Biochemist: The target is a DUF1840 domain-containing protein from Roseateles: MLYCFKSKAAADVIMMADSAEAVLRLMGRDPSPQGILVSAELAGYIQKLEAGVADDEAQFQRAVDEAVAAGQPAPRRQGVTLRQRAWPLRDLMQRSLKEGADVVWGV

The starting nanobody is: QVQLQESGGGLVQAGGSLRLSCAASGSITSNTAFGWYRQAPGKEREQVAGIIGGSRTDYADSVKGRFTISRDNDTVYLQMNSLKPEDTAVYYCAAYLLGDNGYVIIGTYWGQGTQVTVSS

Modelled complex:
């Protein structure tokens, strides 16, 4: 199913389930068809999201370094990266944090 | 403005198949997102399938492997196979007009629904 994230601070955001659920897991949330990110917790969720994306990029860079060291072709990113998949929700959460608004979905 | 009209509902025996159609008109673009929703008596409306960008699809767990959403131009389909009595509901098409970034919703539109009844 498609996720529709809502906040009083910005327009609604639509995401594919694979992207939305991956991002929710980065924040330490179990994926759910309904939920809320309360404004008081948004800074913490954004920090977890950004740490998870940075870790994903670091793991990829290590795979590149190992392939080059082994004299093999460097791997390339396939498809949409985790950073790109996280962008719509991260952007909505940043705007919501600034305005003190909750983020909700499934409602 | 967008108008949506569903068709293809009806009565079918369990194990059977139906194909629903949603004819969209108006300000539809290639990046418009669509969803199929259903509402059984006494239950809340739930999304069963969605499509973005004409080809990226998602499904509720209850229908994965049985239902297929697709889009051909301005018509969206829901192919429903291996139907169960639990699939009995009014099925609605929804359209989400998206902004240039491909994820901000700038308009939401609903069809009037089509009844699907699955007999045991």
């Amino acid at each position: 199913m498609l996720y529709c994230f809502k906040s009083k601070a910005a327009a609604d955001v639509i995401m594919m389930a694979d992207s939305a659920e991956a991002v929710l897991r980065l924040m330490g949330r179990d994926p759910s068809p309904q939920g809320i990110l309360v404004s008081a917790e948004l800074a913490g969720y954004i920090q977890k999201l950004e740490a998870g994306v940075a870790d994903d990029e670091a793991q990829f860079q290590r795979a590149v370094d190992e392939a080059v060291a082994a004299g093999q072709p460097a791997p390339r990113r396939q498809g949409v990266t985790l950073r790109q998949r996280a962008w719509p929700l991260r952007d909505l959460m940043q705007r919501s944090l600034k305005e003190g608004a909750d983020v909700v979905w499934g409602v | 403005q967008v108008q949506l009209q569903e068709s293809g509902g009806g009565l079918v025996q369990a194990g059977g198949s139906l194909r629903l159609s949603c004819a969209a008109s108006g300000s539809i673009t290639s990046n418009t997102a669509f969803g199929w929703y259903r509402q059984a008596p006494g239950k809340e409306r739930e999304q069963v399938a969605g499509i973005i960008g004409g080809s990226r699809t998602d499904y509720a767990d209850s229908v994965k492997g049985r239902f297929t959403i697709s889009r051909d131009n301005d018509t969206v389909y829901l192919q429903m196979n291996s139907l169960k009595p639990e699939d009995t509901a009014v099925y609605y098409c929804a359209a989400y007009l998206l902004g240039d970034n491909g994820y901000v919703i700038i308009g939401t539109y609903w069809g009037q629904g089509t009844q699907v009844t699955v007999s045991s």

How does it sit?

Structural biologist: All structures and binding effects here are computed predictions, not laboratory measurements. With each chain numbered sequentially, the binder's framework Gln47 and CDR2 cover target Met1, Leu2, Met16 and Ala17. CDR3 lies along target Asp12, Val13 and Ile14, making backbone hydrogen bonds, and reaches Trp87 and Pro88. Each mutant is compared with the parent, the best design so far.

Biochemist: What does R56I do? In CDR2, Arg56 rests against target Met16.

Structural biologist: It is predicted to impair binding, and the mutant has no reliable pose. Isoleucine may be too short to replace arginine's flexible stem.

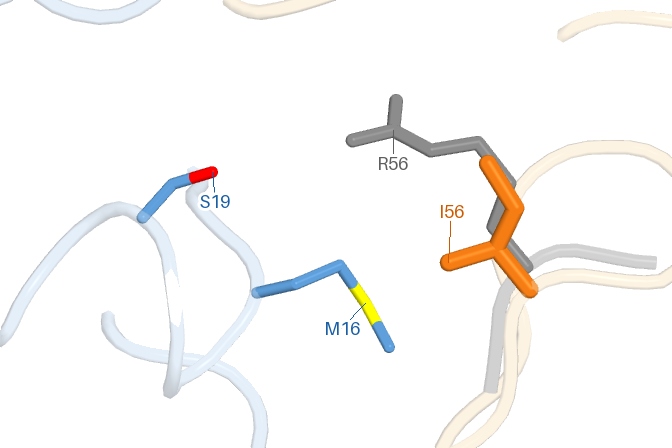
R56I near target Met16 and Ser19, with the old side chain gray, the new one orange and target residues blue. The close-ups each come from a single predicted structure, whose polar contacts are dashed; the discussion ignores those that don't recur across predictions.

Biochemist: In CDR3, Ile105 touches target Asp12 and Ile14 and shares a backbone hydrogen bond with Asp12. What about I105D?

Structural biologist: Predicted binding is far weaker, with no dependable placement. A carboxylate probably suits neither the greasy Ile14 nor the negative Asp12.

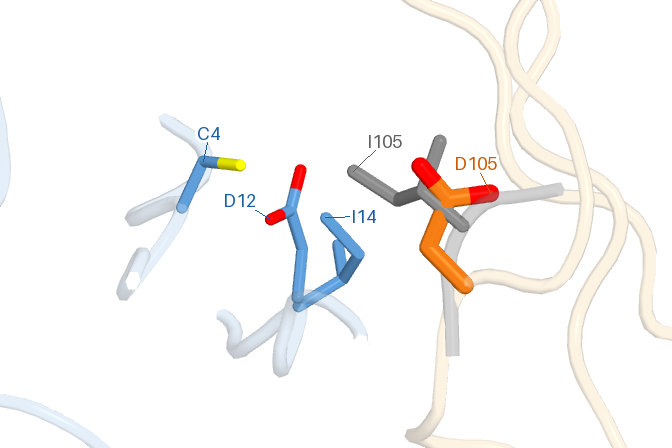
I105D with target Cys4, Asp12 and Ile14.

Biochemist: And I105F, putting an aromatic ring beside those same residues?

Structural biologist: That is a large predicted loss, again without a settled pose. Hydrophobicity alone seems insufficient, and the ring may crowd the paired backbones.

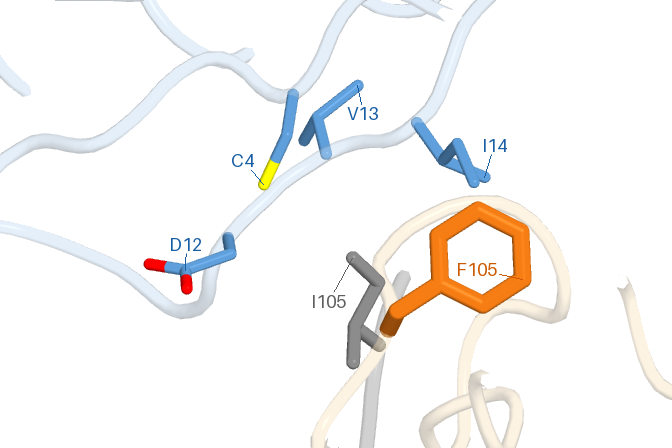
I105F overlaid on the parent's pose, with target Cys4, Asp12, Val13 and Ile14.

Biochemist: Take Y103V with V104W. Tyr103 contacts target Val13, Trp87 and Pro88, hydrogen-bonding to Trp87 and, backbone to backbone, to Ile14. Val104 grazes Ala11 and Asp12.

Structural biologist: The pair scores far below the parent, and its position is uncertain. Lost reach at 103 or added bulk at 104 could be responsible.

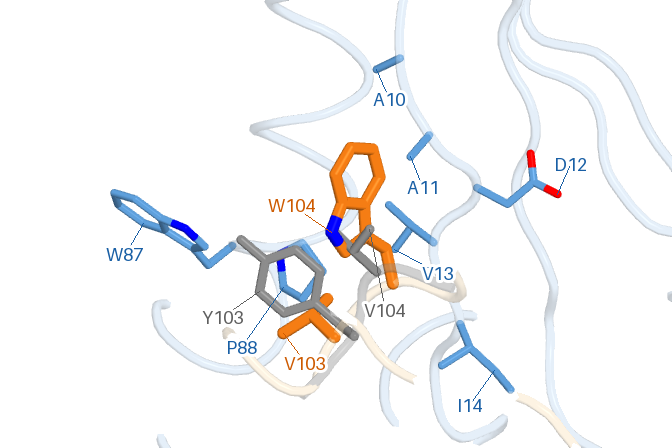
Y103V and V104W overlaid on the parent's pose, with target Ala10 through Ile14, Trp87 and Pro88.

Biochemist: What if Y103M alone replaces that tyrosine?

Structural biologist: It is predicted to improve binding and becomes the parent. Met103 keeps Val13, Pro88 and the Ile14 backbone bond, gives up Trp87, and adds target Met15 and Arg85. A flexible nonpolar chain probably fits better between the target's strand and helix.

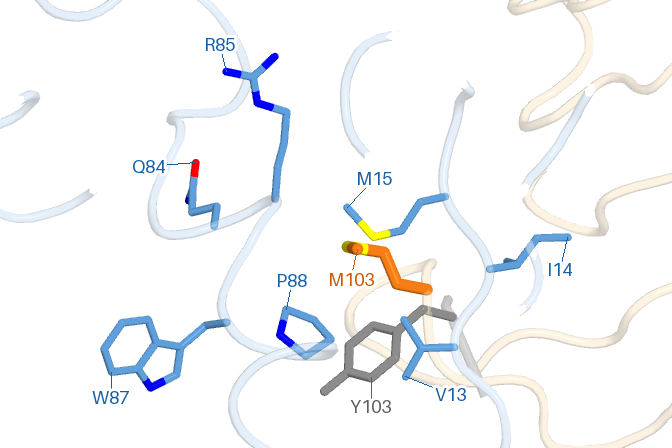
Y103M with target Val13, Ile14, Met15, Gln84, Arg85, Trp87 and Pro88.

Biochemist: How about G50D with I105T? Gly50 in CDR2 skims target Leu2, while Ile105 lies against Asp12 and Ile14.

Structural biologist: Together they bring a large predicted loss and no trustworthy pose. Each puts a polar group near a hydrophobic target residue, so either might be costly.

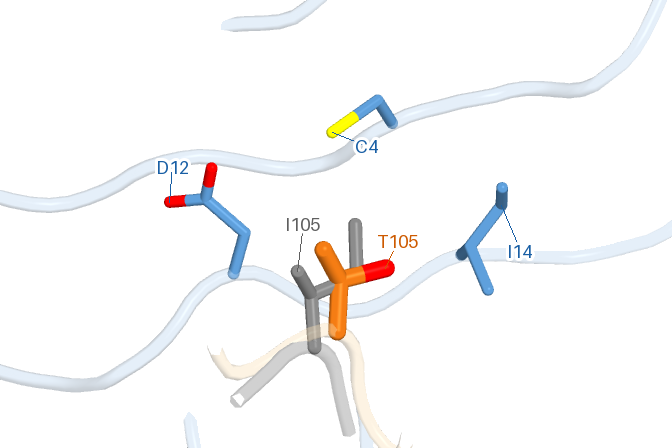
I105T overlaid on the parent's pose, with target Cys4, Asp12 and Ile14.

Biochemist: Leu98 in CDR3 leans on target Ile14. How does L98V fare?

Structural biologist: Predicted binding is much weaker, and the arrangement is unresolved. Valine's shorter, beta-branched side chain may fall short of Ile14 or alter the loop's shape.

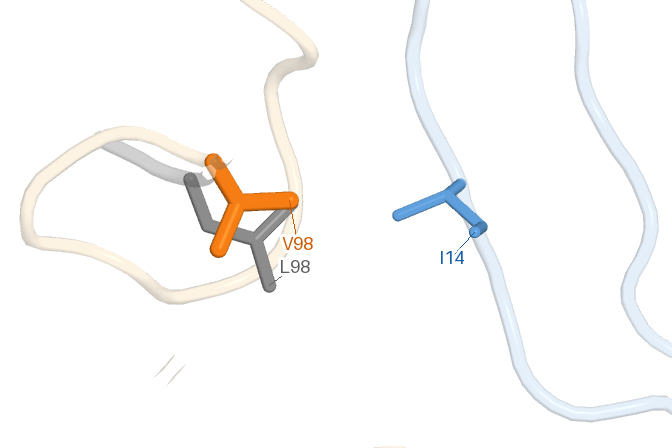
L98V with target Ile14.

Biochemist: Asp58 in CDR2 touches target Met1 and Ala17 and hydrogen-bonds to Ala17's backbone. What happens with D58Y?

Structural biologist: It scores far below the parent, with no convincing pose. Tyrosine probably cannot reproduce that short-range hydrogen bond.

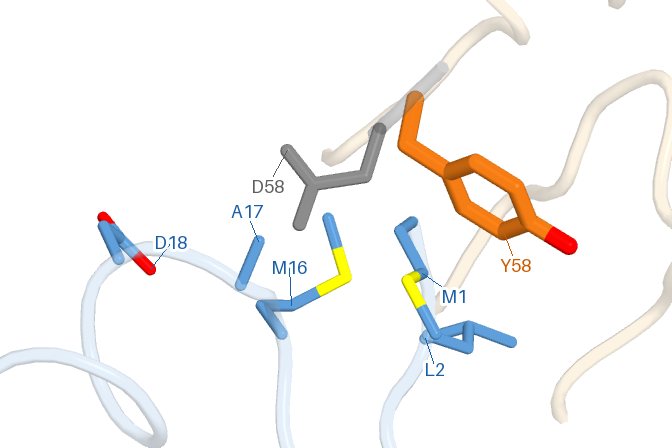
D58Y with target Met1, Leu2, Met16, Ala17 and Asp18.

Biochemist: And D58R, reversing the charge at that spot?

Structural biologist: It is predicted to impair binding severely and cannot be placed reliably. Both replacements are bulky, suggesting the site prefers a compact hydrogen-bond acceptor.

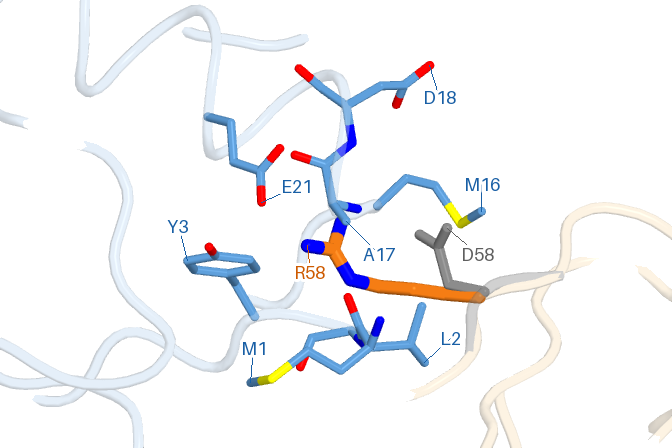
D58R overlaid on the parent's pose, with target Met1, Leu2, Tyr3, Met16, Ala17, Asp18 and Glu21.

Biochemist: Met103 sits among target Val13, Met15, Arg85 and Pro88. What does M103H give?

Structural biologist: A predicted loss. His103 retains Pro88 and the Ile14 backbone bond but loses the other packing. A rigid polar ring seems to fill this space less well.

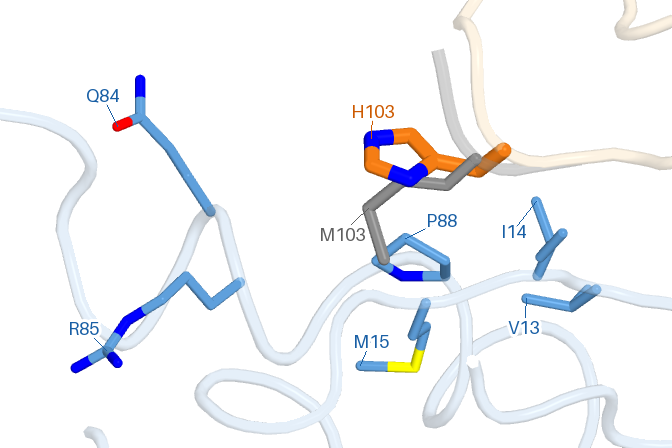
M103H with target Val13, Ile14, Met15, Gln84, Arg85 and Pro88.

Biochemist: What about I105V, removing one carbon next to target Asp12 and Ile14?

Structural biologist: Predicted binding is stronger, so this is the new parent. Val105 keeps both contacts and the backbone bond, although binder Leu98 no longer meets Ile14. The contacts don't explain the gain; perhaps a smaller nonpolar residue seats more easily.

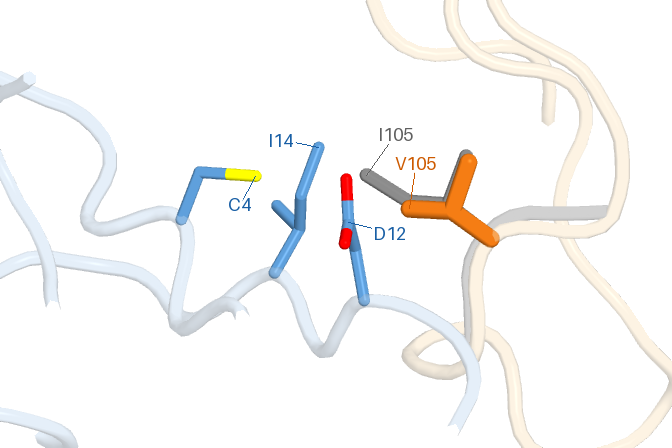
I105V with target Cys4, Asp12 and Ile14.

Biochemist: Consider Y96I with M103R. Tyr96 in CDR3 lies against target Ile14, and Met103 occupies the space by Val13, Met15, Arg85 and Pro88.

Structural biologist: The mutant scores far below the parent and lacks a credible pose. Arginine could be repelled by Arg85, or the tyrosine ring could be missed; the effects cannot be separated.

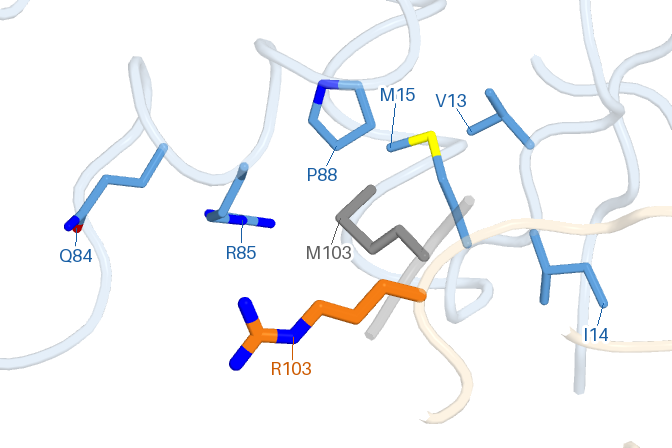
M103R with target Val13, Ile14, Met15, Gln84, Arg85 and Pro88.

Biochemist: And Y59A with Y96K? Tyr59 in CDR2 makes a backbone hydrogen bond with target Met1, while Tyr96 contacts Ile14.

Structural biologist: Predicted binding is weaker. Ala59 preserves the bond, Lys96 still touches Ile14, and binder Leu98 regains Ile14. However, Lys96 lies near target Lys6. Repulsion is plausible, though the alanine may contribute too.

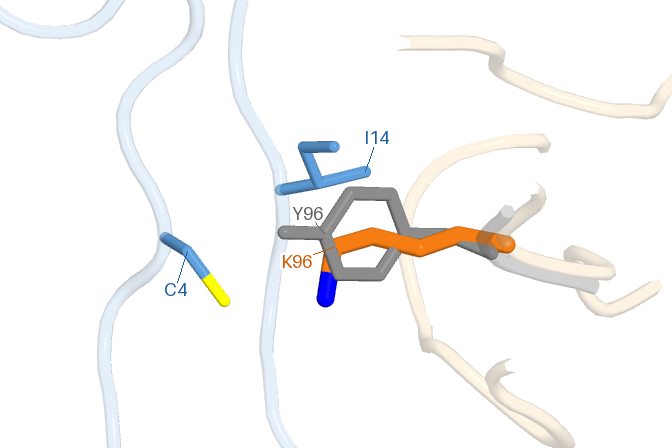
Y96K with target Cys4 and Ile14.

Biochemist: What of G54D with N101D? Gly54 in CDR2 has no consistent target contact, and Asn101 in CDR3 only brushes Pro88.

Structural biologist: They give a predicted gain and both carry forward into the parent. Asp54 still has no stable partner and Asp101 still just brushes Pro88, so contacts offer no explanation, and neither mutation can be credited alone.

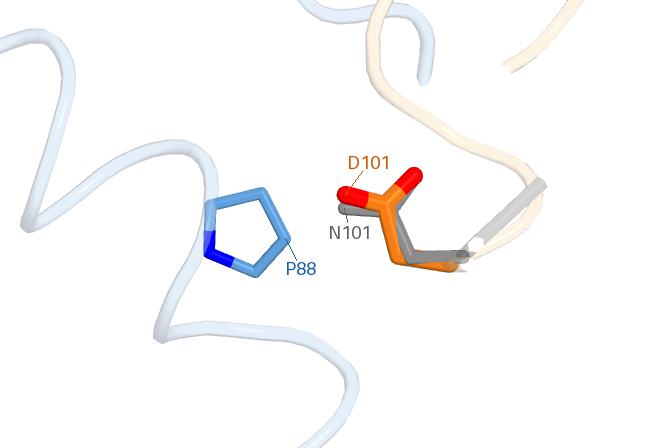
N101D with target Pro88.

Biochemist: Suppose I52L is combined with R56I. In CDR2, Ile52 spans target Leu2 and Met16, and Arg56 meets Met16.

Structural biologist: That is predicted to impair binding greatly. Both new residues touch Met16, but Leu52 misses Leu2. Binder Tyr59 loses its bond to Met1, Asp58 gains one to Met1's backbone, and Leu98 touches Ile14 again. CDR2 may sit less snugly, and since R56I was unfavorable alone in an earlier parent, I52L's share is unclear.

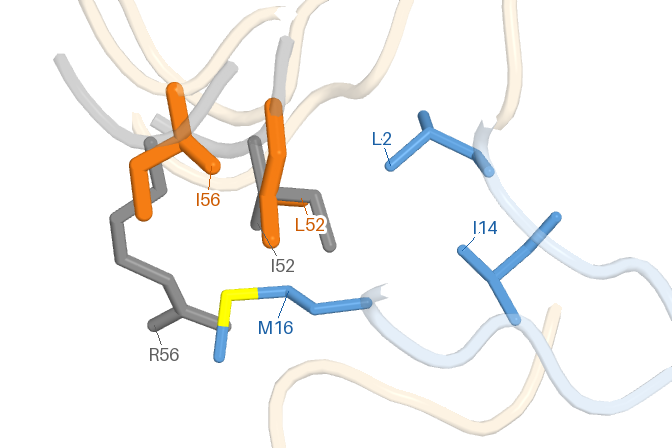
I52L and R56I with target Leu2, Ile14 and Met16.

Biochemist: How about I51Y with V104I? Ile51 in CDR2 grazes target Leu2, and Val104 lightly touches Ala11, Asp12, Val13 and Pro88.

Structural biologist: The result is a large predicted loss. Tyr51 still grazes Leu2, and Ile104 loses only the faint Val13 contact. Binder Asp58 gains a bond to Met1's backbone, and Leu98 meets Ile14. These shifts hardly explain the drop; extra bulk might disturb either loop.

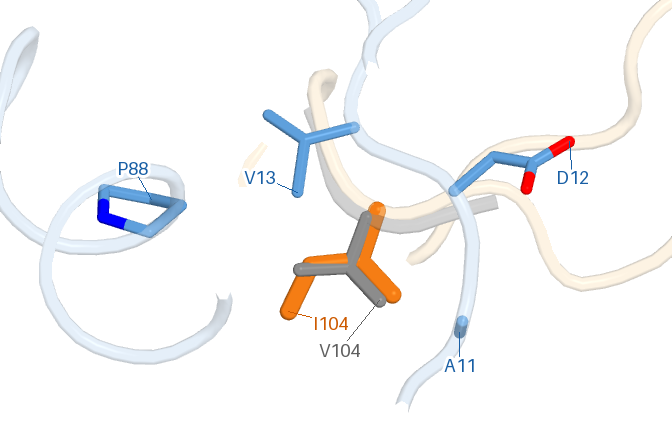
V104I with target Ala11, Asp12, Val13 and Pro88.

Biochemist: Which design comes out best overall?

Structural biologist: The one carrying G54D, N101D, Y103M and I105V: QVQLQESGGGLVQAGGSLRLSCAASGSITSNTAFGWYRQAPGKEREQVAGIIGDSRTDYADSVKGRFTISRDNDTVYLQMNSLKPEDTAVYYCAAYLLGDDGMVVIGTYWGQGTQVTVSS

Its predicted binding is far stronger than the starting design's, and its interface is modelled with confidence.

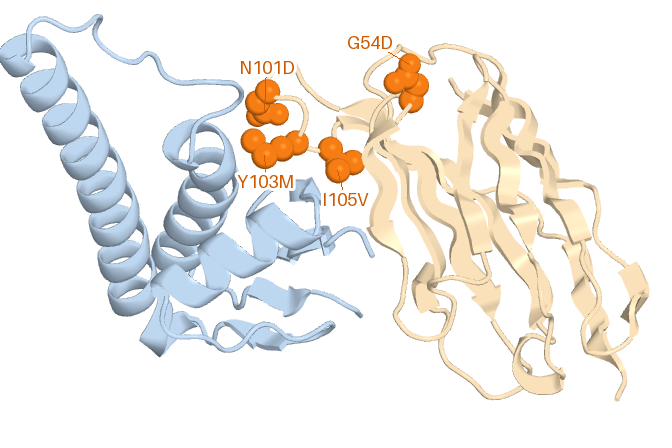
The final complex, with the target pale blue, the binder pale orange and side chains differing from the start as orange spheres.

Biochemist: So what does this target want from a binder?

Structural biologist: The predictions favor two anchored patches. In one, the binder's CDR3 pairs its backbone with target Asp12 and Ile14. Position 103 suits a flexible hydrophobe, methionine, reaching Val13, Met15, Arg85 and Pro88. Position 105 suits a small nonpolar residue, valine, with Tyr96 also covering Ile14 and leucine retained at 98.

In the other, binder Gln47, Ile52 and Arg56 cover target Met1, Leu2 and Met16. Hydrogen bonds run from Gln47, compact Asp58 and Tyr59's main chain to the backbones of Leu2, Ala17 and Met1, respectively. The peripheral aspartates at 54 and 101 are favored as a pair.

The predictions argue against aspartate or phenylalanine at 105, histidine at 103, bulk at 58, valine at 98 and isoleucine at 56. Positive charge at 96 or 103 and larger residues at 50, 51 or 104 also look risky, though that evidence comes only from double mutants.